Substitutions in an antibody Fv against orotate phosphoribosyltransferase

The target was orotate phosphoribosyltransferase.

Target sequence: MEQYKRDFIEFALSRNVLKFGEFTLKSGRKSPYFFNAGLFNTGADLARLGEFYAAAIQASAVDFDVVFGPAYKGIPIGTSVSVALFNRYGIDKPVCFNRKEVKDHGEGGNLIGSPLQGKILLVDDVITAGTAIRESMELISANQAELAAVLIALNRKERGKGELSAIQEVERDYQCQVLSIIDLDDLMQFIEQDPRYSSHLPEMRAYRAEFGV

Starting Fv, numbered sequentially along each chain: VH: DVQLQESGPSLVKPSQTLSLTCSVTGDFKSVDLLSWIRKFPGNRLEYMGFVTYDGIIFYNPSLKSRISITRDTSKNQYYLDLNSVTTEDTATYYCANELGYYWGQGTLVTVSA VL: DIVLTQSPATLSVTPGNSVSLSCRASQSVNSSLHWYQQKSHESPRLLIKYASTLESGIPSRFSGSGSGTDFTLSINSVETEDFGMYFCQQDYKEPSTFGGGTKLEIK

In silico complex, binder last:
Amino acid sequence: MEQYKRDFIEFALSRNVLKFGEFTLKSGRKSPYFFNAGLFNTGADLARLGEFYAAAIQASAVDFDVVFGPAYKGIPIGTSVSVALFNRYGIDKPVCFNRKEVKDHGEGGNLIGSPLQGKILLVDDVITAGTAIRESMELISANQAELAAVLIALNRKERGKGELSAIQEVERDYQCQVLSIIDLDDLMQFIEQDPRYSSHLPEMRAYRAEFGV
Amino acid sequence: DVQLQESGPSLVKPSQTLSLTCSVTGDFKSVDLLSWIRKFPGNRLEYMGFVTYDGIIFYNPSLKSRISITRDTSKNQYYLDLNSVTTEDTATYYCANELGYYWGQGTLVTVSA
Amino acid sequence: DIVLTQSPATLSVTPGNSVSLSCRASQSVNSSLHWYQQKSHESPRLLIKYASTLESGIPSRFSGSGSGTDFTLSINSVETEDFGMYFCQQDYKEPSTFGGGTKLEIK
């Protein structure tokens, strides 16, 4: 497992963004772990989060022109990623965001920042349903741009109602790549190697056996 | 700023359900995680559980069979139900956001025959 | 559950003097330890988060230190408004737990 992935897991644990235990997801599914990126809520948290996204971008070697962060959670993430790309790697990419509602159609329209052109890297915290991706794809197409990839913090690698995960459905439906800082396999490898968390391993293995993709 | 206010009965009989409401007010209601915490006589604090904005729930295992935490996003309200109470459930009940950046004023609930 | 032991249970101090309050965890909580003040008839107020980060609006005379199992809250030059109860909390491992408190009172 690459060092930035291990460092991200440690960071998420230290901020209570990642927890092991017994949790009930919105779907009613019982999960042995919890991930809530909303708990990254300080300037230092966002600065470090952006560095982990940037490290994942560099590791993937994805080719893109513009960082796009959909409202609302994608806006602080996209900003943090863009700053980290410049500060850590000298990479200065245009950044673009959207508005959820456009009341005054003056000079701004429904996009903020740089034009949405070329190959778009869409950044967000997670994918739980396809609605936000569908909306972003409509904007990308309307601006004659193309999606390079989607980048999220955690891919849970678990099926929805059917045989595929929400992420696999997005990849199939939009013929795109979804990248993540970490996934369930990375998390499993981390706890296998760390005595502090190894007591959770049986429940995590059972969960992956039942719901893993 | 976010303000939290607990409400509900101050007296509950043994074996009944204790039901409390936490009302969230303010310009932006950006509560990502809402917790219930109680303080017993003698200053012992117990973390009861939480619900996130996305609907993820945690219950303290000591209360798991008796506790329910729910929310109504249209009213910006969060609910605590504690079933089958005894006199040992007498405490001041608080709702709090996230790491306890903001706590409600607390409401004393006495369980007595 | 992780047990947090606070000592001393009561600390009497003359205003102007400095004090230190101890919180010891039964196992490592890394830096996921927080400090609260609670005065009579008030709600708890967060002072220090993540062992050493001072919460916005809290006077600089408050500071926190430690990691792992041993943590300290320090108050440099205690003022009359500082008297009350002080609690530590860990949220490293579920369920989150609190210490038994230290009462800071005027000597």

All structures and outcomes described here were predicted computationally, and none has been tested by experiment.

Design 1. Heavy-chain Glu98Leu replaced a CDR-H3 glutamate that only grazed target Leu39 and Asn41. The modelled interaction got much weaker, and the starting Fv remained the working design. The variant had no reliable placement on the target. Such light contact hardly explained the loss, although the carboxylate may have mattered for the shape of the loop or its electrostatics.

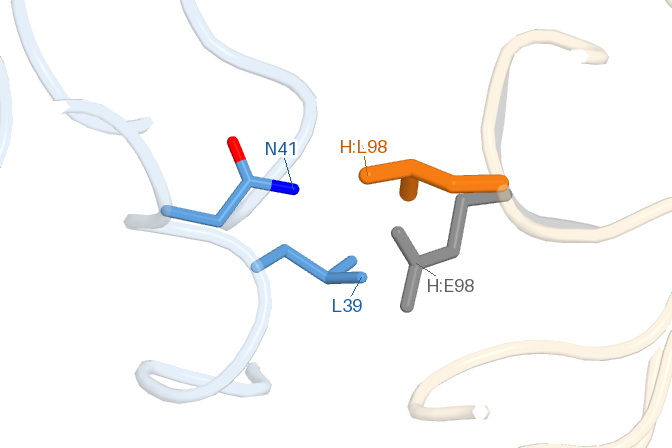
Heavy-chain Glu98Leu beside target Leu39 and Asn41, with the old side chain in gray, the new one in orange and target residues in blue. These views use one predicted model apiece and draw its polar contacts as dashes; the text counts only contacts that most of the models share.

Design 2. Heavy-chain Leu33Asn/Asp54Asn was combined with light-chain Tyr92His. The CDR-H1 leucine had brushed target Phe34 and Leu39, the CDR-H2 aspartate lay at the edge of target Lys26 and Lys73, and the CDR-L3 tyrosine hydrogen-bonded to target Tyr197. This design was expected to be a far weaker binder and was dropped. No convincing complex formed. A nonpolar side chain, a negative charge and a phenol had gone together, so none could be singled out.

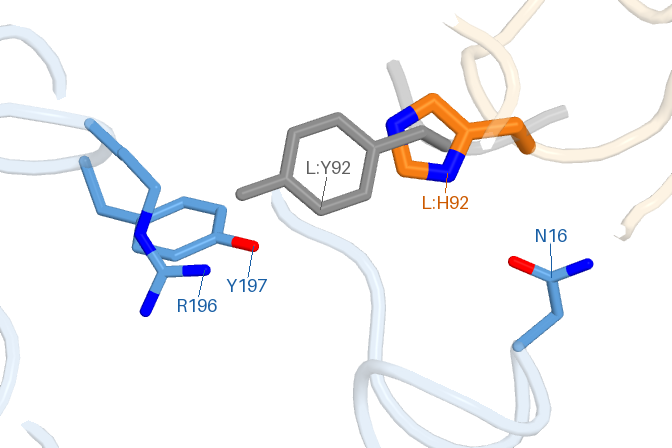
Light-chain Tyr92His with target Asn16, Arg196 and Tyr197.

Design 3. Light-chain Tyr50Arg/Tyr92Gly/Glu94Ala changed CDR-L2 and CDR-L3. Tyr50 had rested on target Arg15 and hydrogen-bonded to its backbone, Tyr92 bonded to target Tyr197, and Glu94 lay against target Lys19 and Phe23, forming a salt bridge with the lysine. The modelled interaction weakened sharply, and the substitutions were discarded. The binding mode became uncertain, plausibly because much side-chain surface was removed while a positive charge was placed beside target Arg15.

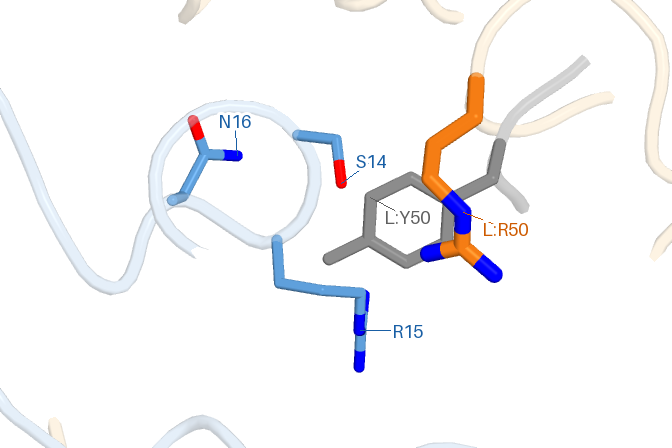
Light-chain Tyr50Arg with target Ser14, Arg15 and Asn16.

Design 4. Light-chain Glu94Asn, on its own, altered the residue that paired with target Lys19 and leaned on target Phe23. The variant was expected to bind much more weakly and was not kept. It could not be placed with confidence. Asparagine is both neutral and shorter, so it probably gave up the salt bridge without offering enough nonpolar surface to compensate.

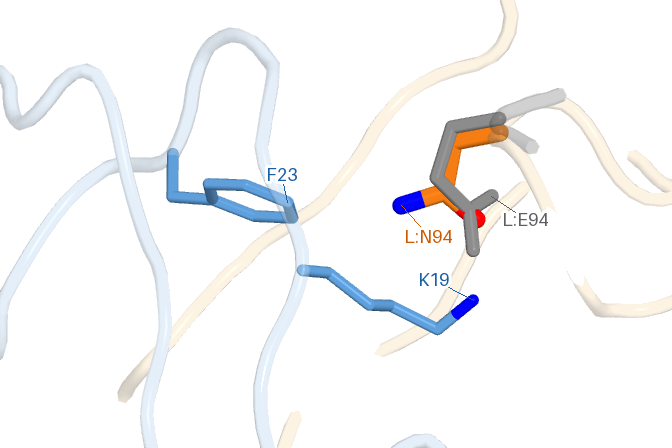
Light-chain Glu94Asn, laid onto the earlier design's pose, with target Lys19 and Phe23.

Design 5. Light-chain Asp91Asn changed a CDR-L3 residue whose backbone hydrogen-bonded to target Asn16 and Lys19 and whose side chain also bonded to Asn16. The modelled interaction got stronger, and this became the working design. Asn91 kept the side-chain bond but not the backbone ones, and light-chain Tyr50 gained a hydrogen bond to target Asn16. A neutral amide can donate as well as accept and costs less to bury than a carboxylate, which may have suited this polar loop.

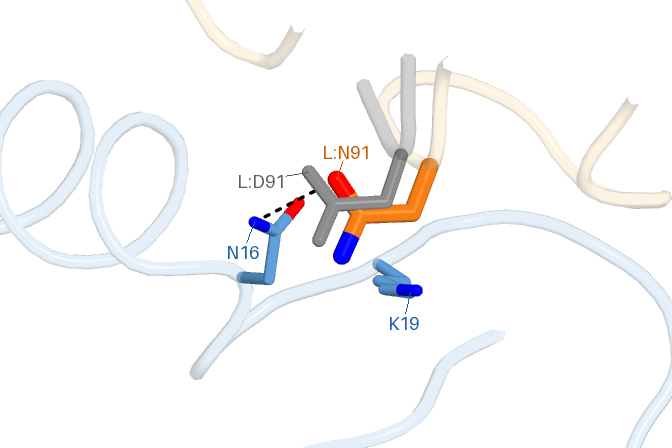
Light-chain Asp91Asn with target Asn16 and Lys19.

Design 6. Heavy-chain Ile57Lys came with light-chain Asn30Phe/Glu94Leu. Ile57, in CDR-H2, had made a main-chain hydrogen bond to the target strand at Thr24. Asn30, in CDR-L1, just reached target Arg196, and Glu94 held target Lys19 and Phe23. A much weaker binder was predicted, and the working design stood. With no dependable model of the complex and all the changes made at once, the result could not be read as a verdict on hydrophobic residues at light-chain 94.

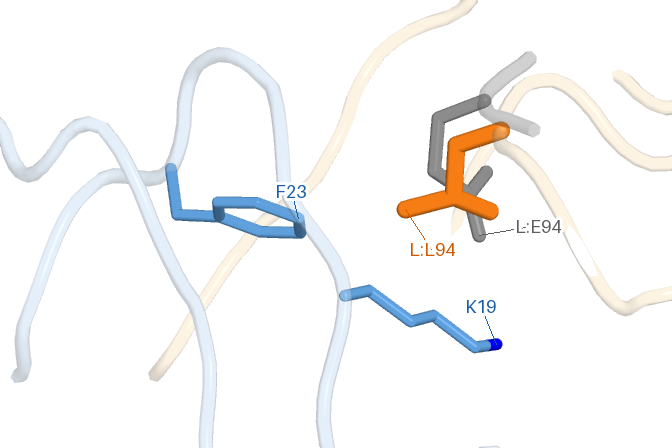
Light-chain Glu94Leu with target Lys19 and Phe23.

Design 7. Heavy-chain Asp32Trp/Gly55Trp/Phe58Tyr affected CDR-H1 and CDR-H2. Asp32 had sat against target Gly38, Gly55 skimmed the target from Thr24 to Lys26, and Phe58 pressed on target Phe23. The modelled interaction got far weaker, and nothing was carried forward. The Fv found no settled position. Crowding by the tryptophans was a reasonable suspicion, but the added hydroxyl could not be ruled out.

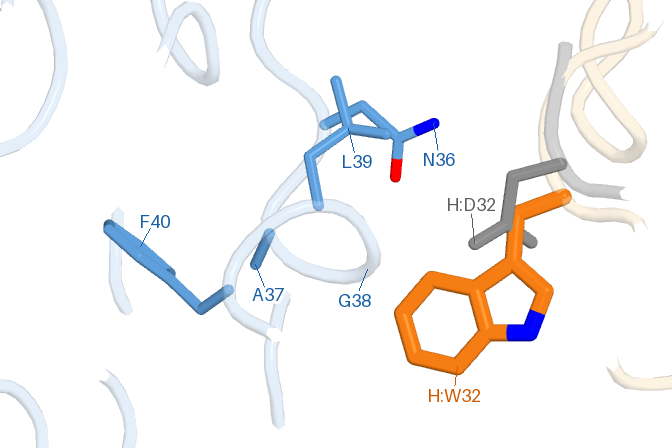
Heavy-chain Asp32Trp with target Asn36, Ala37, Gly38, Leu39 and Phe40.

Design 8. Heavy-chain Ile57Tyr joined light-chain Tyr92Val/Glu94Gln. These positions had supplied, respectively, the main-chain bond to target Thr24, packing and a hydrogen bond to target Tyr197, and the contacts with target Lys19 and Phe23. The combination was expected to be a much weaker binder and was set aside. Its placement was unreliable. Losing an aromatic ring and a salt bridge together may have undermined the grip of CDR-L3, though the heavy-chain substitution could also have contributed.

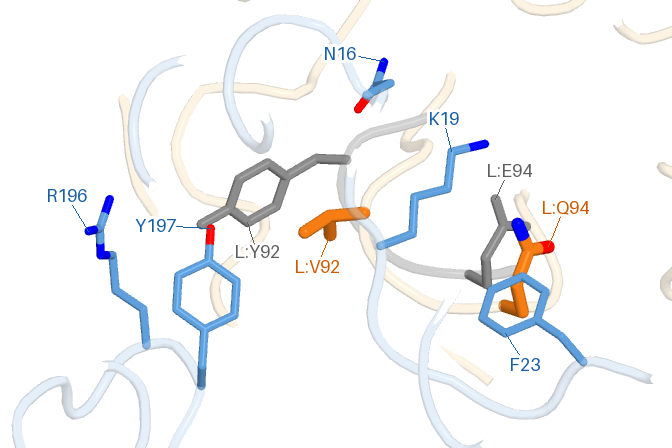
Light-chain Glu94Gln/Tyr92Val with target Asn16, Lys19, Phe23, Arg196 and Tyr197.

Design 9. Heavy-chain Asp32Glu was paired with light-chain Asn30Gly/Glu94Asn. The old residues had met, in that order, target Gly38, the fringe of Arg196, and Lys19 with Phe23. Again the modelled interaction got much weaker, leaving the working design unchanged. No credible complex emerged. Light-chain Glu94Asn had done the same alone in design 4 and was the likeliest cause, so little was learned about its companions.

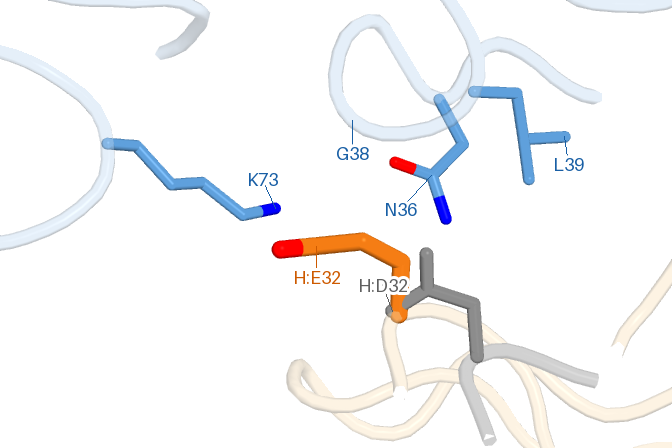
Heavy-chain Asp32Glu with target Asn36, Gly38, Leu39 and Lys73.

Design 10. Light-chain Tyr92Phe removed the hydroxyl from a ring that both packed against target Tyr197 and hydrogen-bonded to it. The modelled interaction stayed about the same, and tyrosine was retained. Phe92 preserved the packing without the bond, suggesting that the ring mattered more than the hydroxyl.

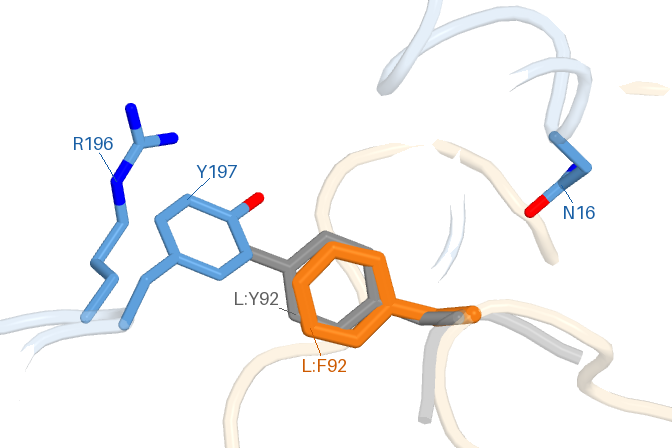
Light-chain Tyr92Phe with target Asn16, Arg196 and Tyr197.

Design 11. Heavy-chain Asp32Glu, now alone, lengthened the acidic side chain resting on target Gly38. This variant was expected to be a stronger binder and became the working design. Glu32 still lay against Gly38, while a close approach between like charges, heavy-chain framework Arg71 and target Lys26, disappeared. The extra methylene may have let the loop sit more comfortably against the target helix, although the direct contacts showed little difference.

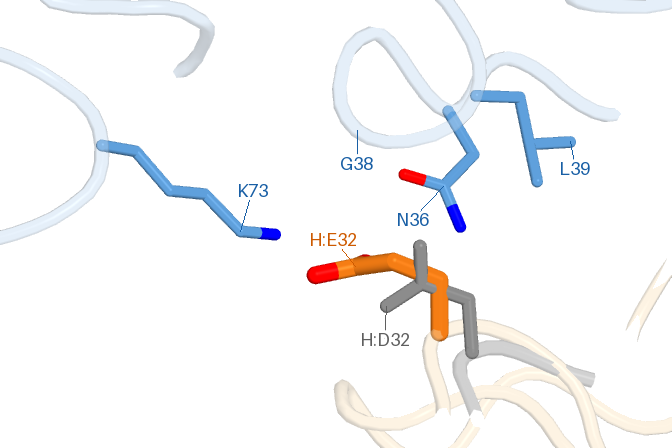
Heavy-chain Asp32Glu with target Asn36, Gly38, Leu39 and Lys73.

Design 12. Heavy-chain Glu98Gln neutralized the CDR-H3 glutamate, which by now packed against target Leu39. The modelled interaction got weaker, so the glutamate stayed. Gln98 made only glancing contact with target Leu39 and Asn41, and heavy-chain Arg71 moved back near target Lys26. Since leucine had also fared poorly here, the negative charge seemed to matter, despite having no evident salt-bridge partner on the target.

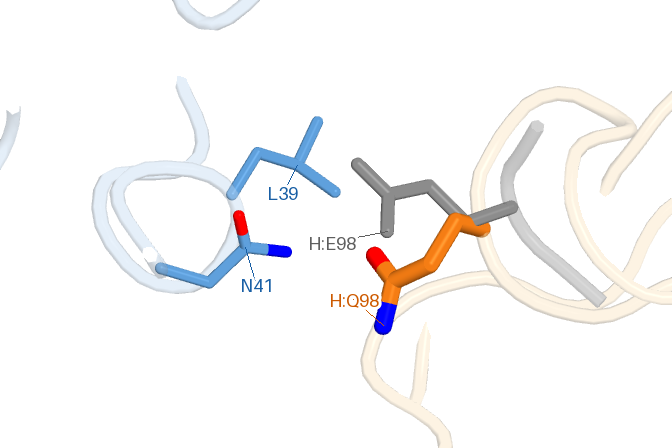
Heavy-chain Glu98Gln with target Leu39 and Asn41.

Design 13. Heavy-chain Ile56Val was made with light-chain Asn30Asp. The CDR-H2 isoleucine had packed on target Phe34, and the asparagine scarcely reached target Arg196. A stronger binder was predicted, and both substitutions entered the working design. Val56 nestled against target Leu25 as well as Phe34, and Asp30 formed a salt bridge with target Arg196. Either the closer hydrophobic fit or the charge pairing could have accounted for the gain, which came despite heavy-chain Arg71 again approaching target Lys26.

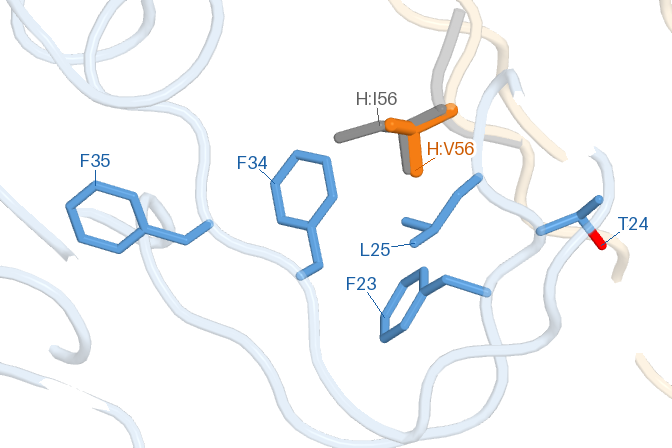
Heavy-chain Ile56Val with target Phe23, Thr24, Leu25, Phe34 and Phe35.

Design 14. Light-chain Ser32Gln extended a CDR-L1 residue that had been in marginal contact with target Ser14 and Asn16. The modelled interaction was essentially unchanged, and the working design kept its serine. Gln32 did reach far enough to hydrogen-bond to target Asn16 and the backbone of target Leu13. Those bonds perhaps only repaid the cost of ordering and desolvating a longer polar side chain.

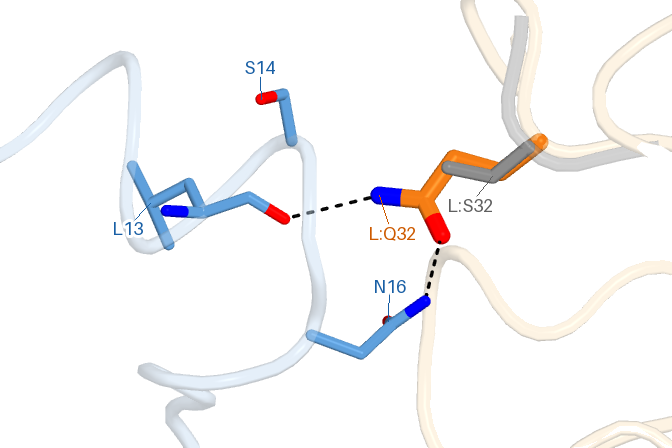
Light-chain Ser32Gln with target Leu13, Ser14 and Asn16.

Design 15. Heavy-chain Asp54Tyr put an aromatic ring where the aspartate had lightly touched target Lys26 and Lys73. The design was expected to be a weaker binder and was not adopted. Yet Tyr54 packed on target Lys73, Asp125 and Val126 and hydrogen-bonded to Asp125. Heavy-chain Tyr53 also gained packing on target Lys73, and light-chain Ser32 a bond to target Asn16. However, the salt bridge between heavy-chain framework Lys64 and target Glu22 was lost. That loss, or the removal of an acid near the target's lysines, may have outweighed the added contacts.

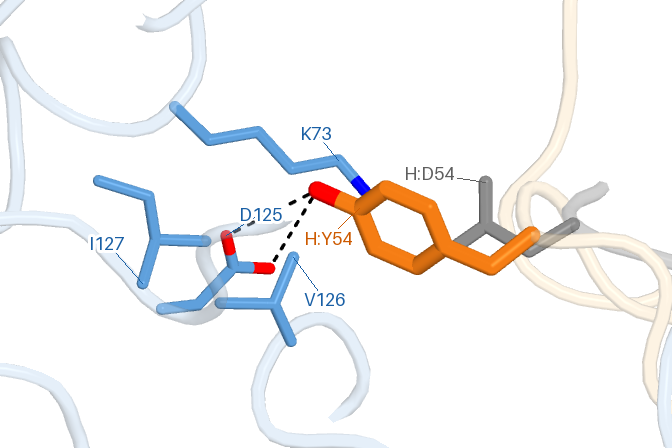
Heavy-chain Asp54Tyr with target Lys73, Asp125, Val126 and Ile127.

Design 16. Heavy-chain Leu99Asn accompanied light-chain Ser32Gln/Glu94Ile. Leu99, in CDR-H3, had no consistent target contact, Ser32 grazed target Ser14 and Asn16, and Glu94 provided the salt bridge to target Lys19 and packing on Lys19 and Phe23. The modelled interaction got stronger, and all the substitutions passed into the working design. Asn99 still made no steady contact, Gln32 bonded as in design 14, and Ile94 spread across target Lys19, Gly21 and Phe23. Heavy-chain Glu32 gained packing on target Leu39, and the backbone of light-chain Tyr92 bonded to target Lys19. Hydrogen bonds from light-chain Tyr50 to the target Arg15 backbone and from light-chain Asn91 to target Asn16 were lost. The salt bridge was evidently dispensable in this setting, perhaps because isoleucine covered the strand well, but its share of the gain was not isolated.

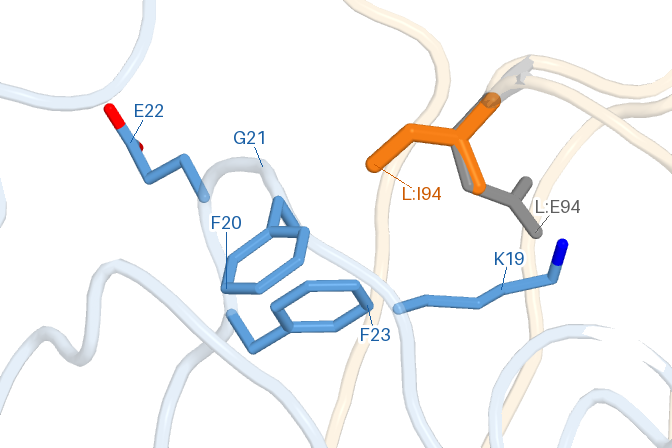
Light-chain Glu94Ile with target Lys19, Phe20, Gly21, Glu22 and Phe23.

Design 17. Heavy-chain Glu98Gln was combined with light-chain Asn91Ala. The glutamate had packed on target Leu39, and the asparagine now hydrogen-bonded through its backbone to target Lys19. This pair was expected to give a weaker binder and was not carried forward. Both contacts survived, but heavy-chain Glu32 lost its packing on target Leu39 and light-chain Tyr50 lost a hydrogen bond to target Arg15. Heavy-chain Glu98Gln had been unfavorable alone, so the alanine's effect remained unclear.

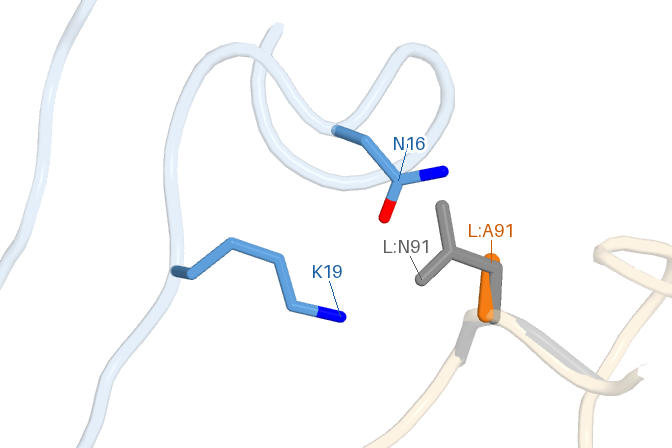
Light-chain Asn91Ala with target Asn16 and Lys19.

The best overall was design 16, expected to be a much stronger binder than the starting Fv, with a confidently modelled interface. It carried heavy-chain Asp32Glu/Ile56Val/Leu99Asn and light-chain Asn30Asp/Ser32Gln/Asp91Asn/Glu94Ile.

Final sequence: VH: DVQLQESGPSLVKPSQTLSLTCSVTGDFKSVELLSWIRKFPGNRLEYMGFVTYDGVIFYNPSLKSRISITRDTSKNQYYLDLNSVTTEDTATYYCANENGYYWGQGTLVTVSA VL: DIVLTQSPATLSVTPGNSVSLSCRASQSVDSQLHWYQQKSHESPRLLIKYASTLESGIPSRFSGSGSGTDFTLSINSVETEDFGMYFCQQNYKIPSTFGGGTKLEIK

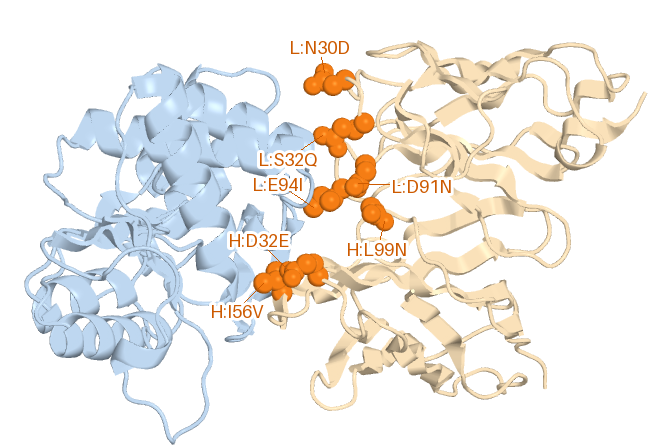
The whole final complex, with the target in pale blue, the binder in pale orange and side chains that differ from the start as orange spheres.

Taken together, the predictions favored nonpolar cover for target Phe23, Leu25 and Phe34, supplied by heavy-chain Phe50, Thr52, Val56 and Phe58, beside the main-chain bond from heavy-chain Ile57 to target Thr24. Light-chain 94 needed a side chain able to pack across target Lys19 and Phe23: glutamate served, and isoleucine did so in the best design. Near target Arg15 and Asn16, the favored arrangement was light-chain Tyr50 with a neutral amide at light-chain 91, while an aromatic ring appeared sufficient at light-chain 92. Glutamates were preferred at heavy-chain 32 and 98, against target Gly38 and Leu39, and light-chain Asp30 and heavy-chain Lys64 complemented target Arg196 and Glu22. The predictions argued against neutralizing heavy-chain Glu98, putting asparagine at light-chain 94, introducing tyrosine at heavy-chain 54, or replacing several contacting residues at once with very different side chains.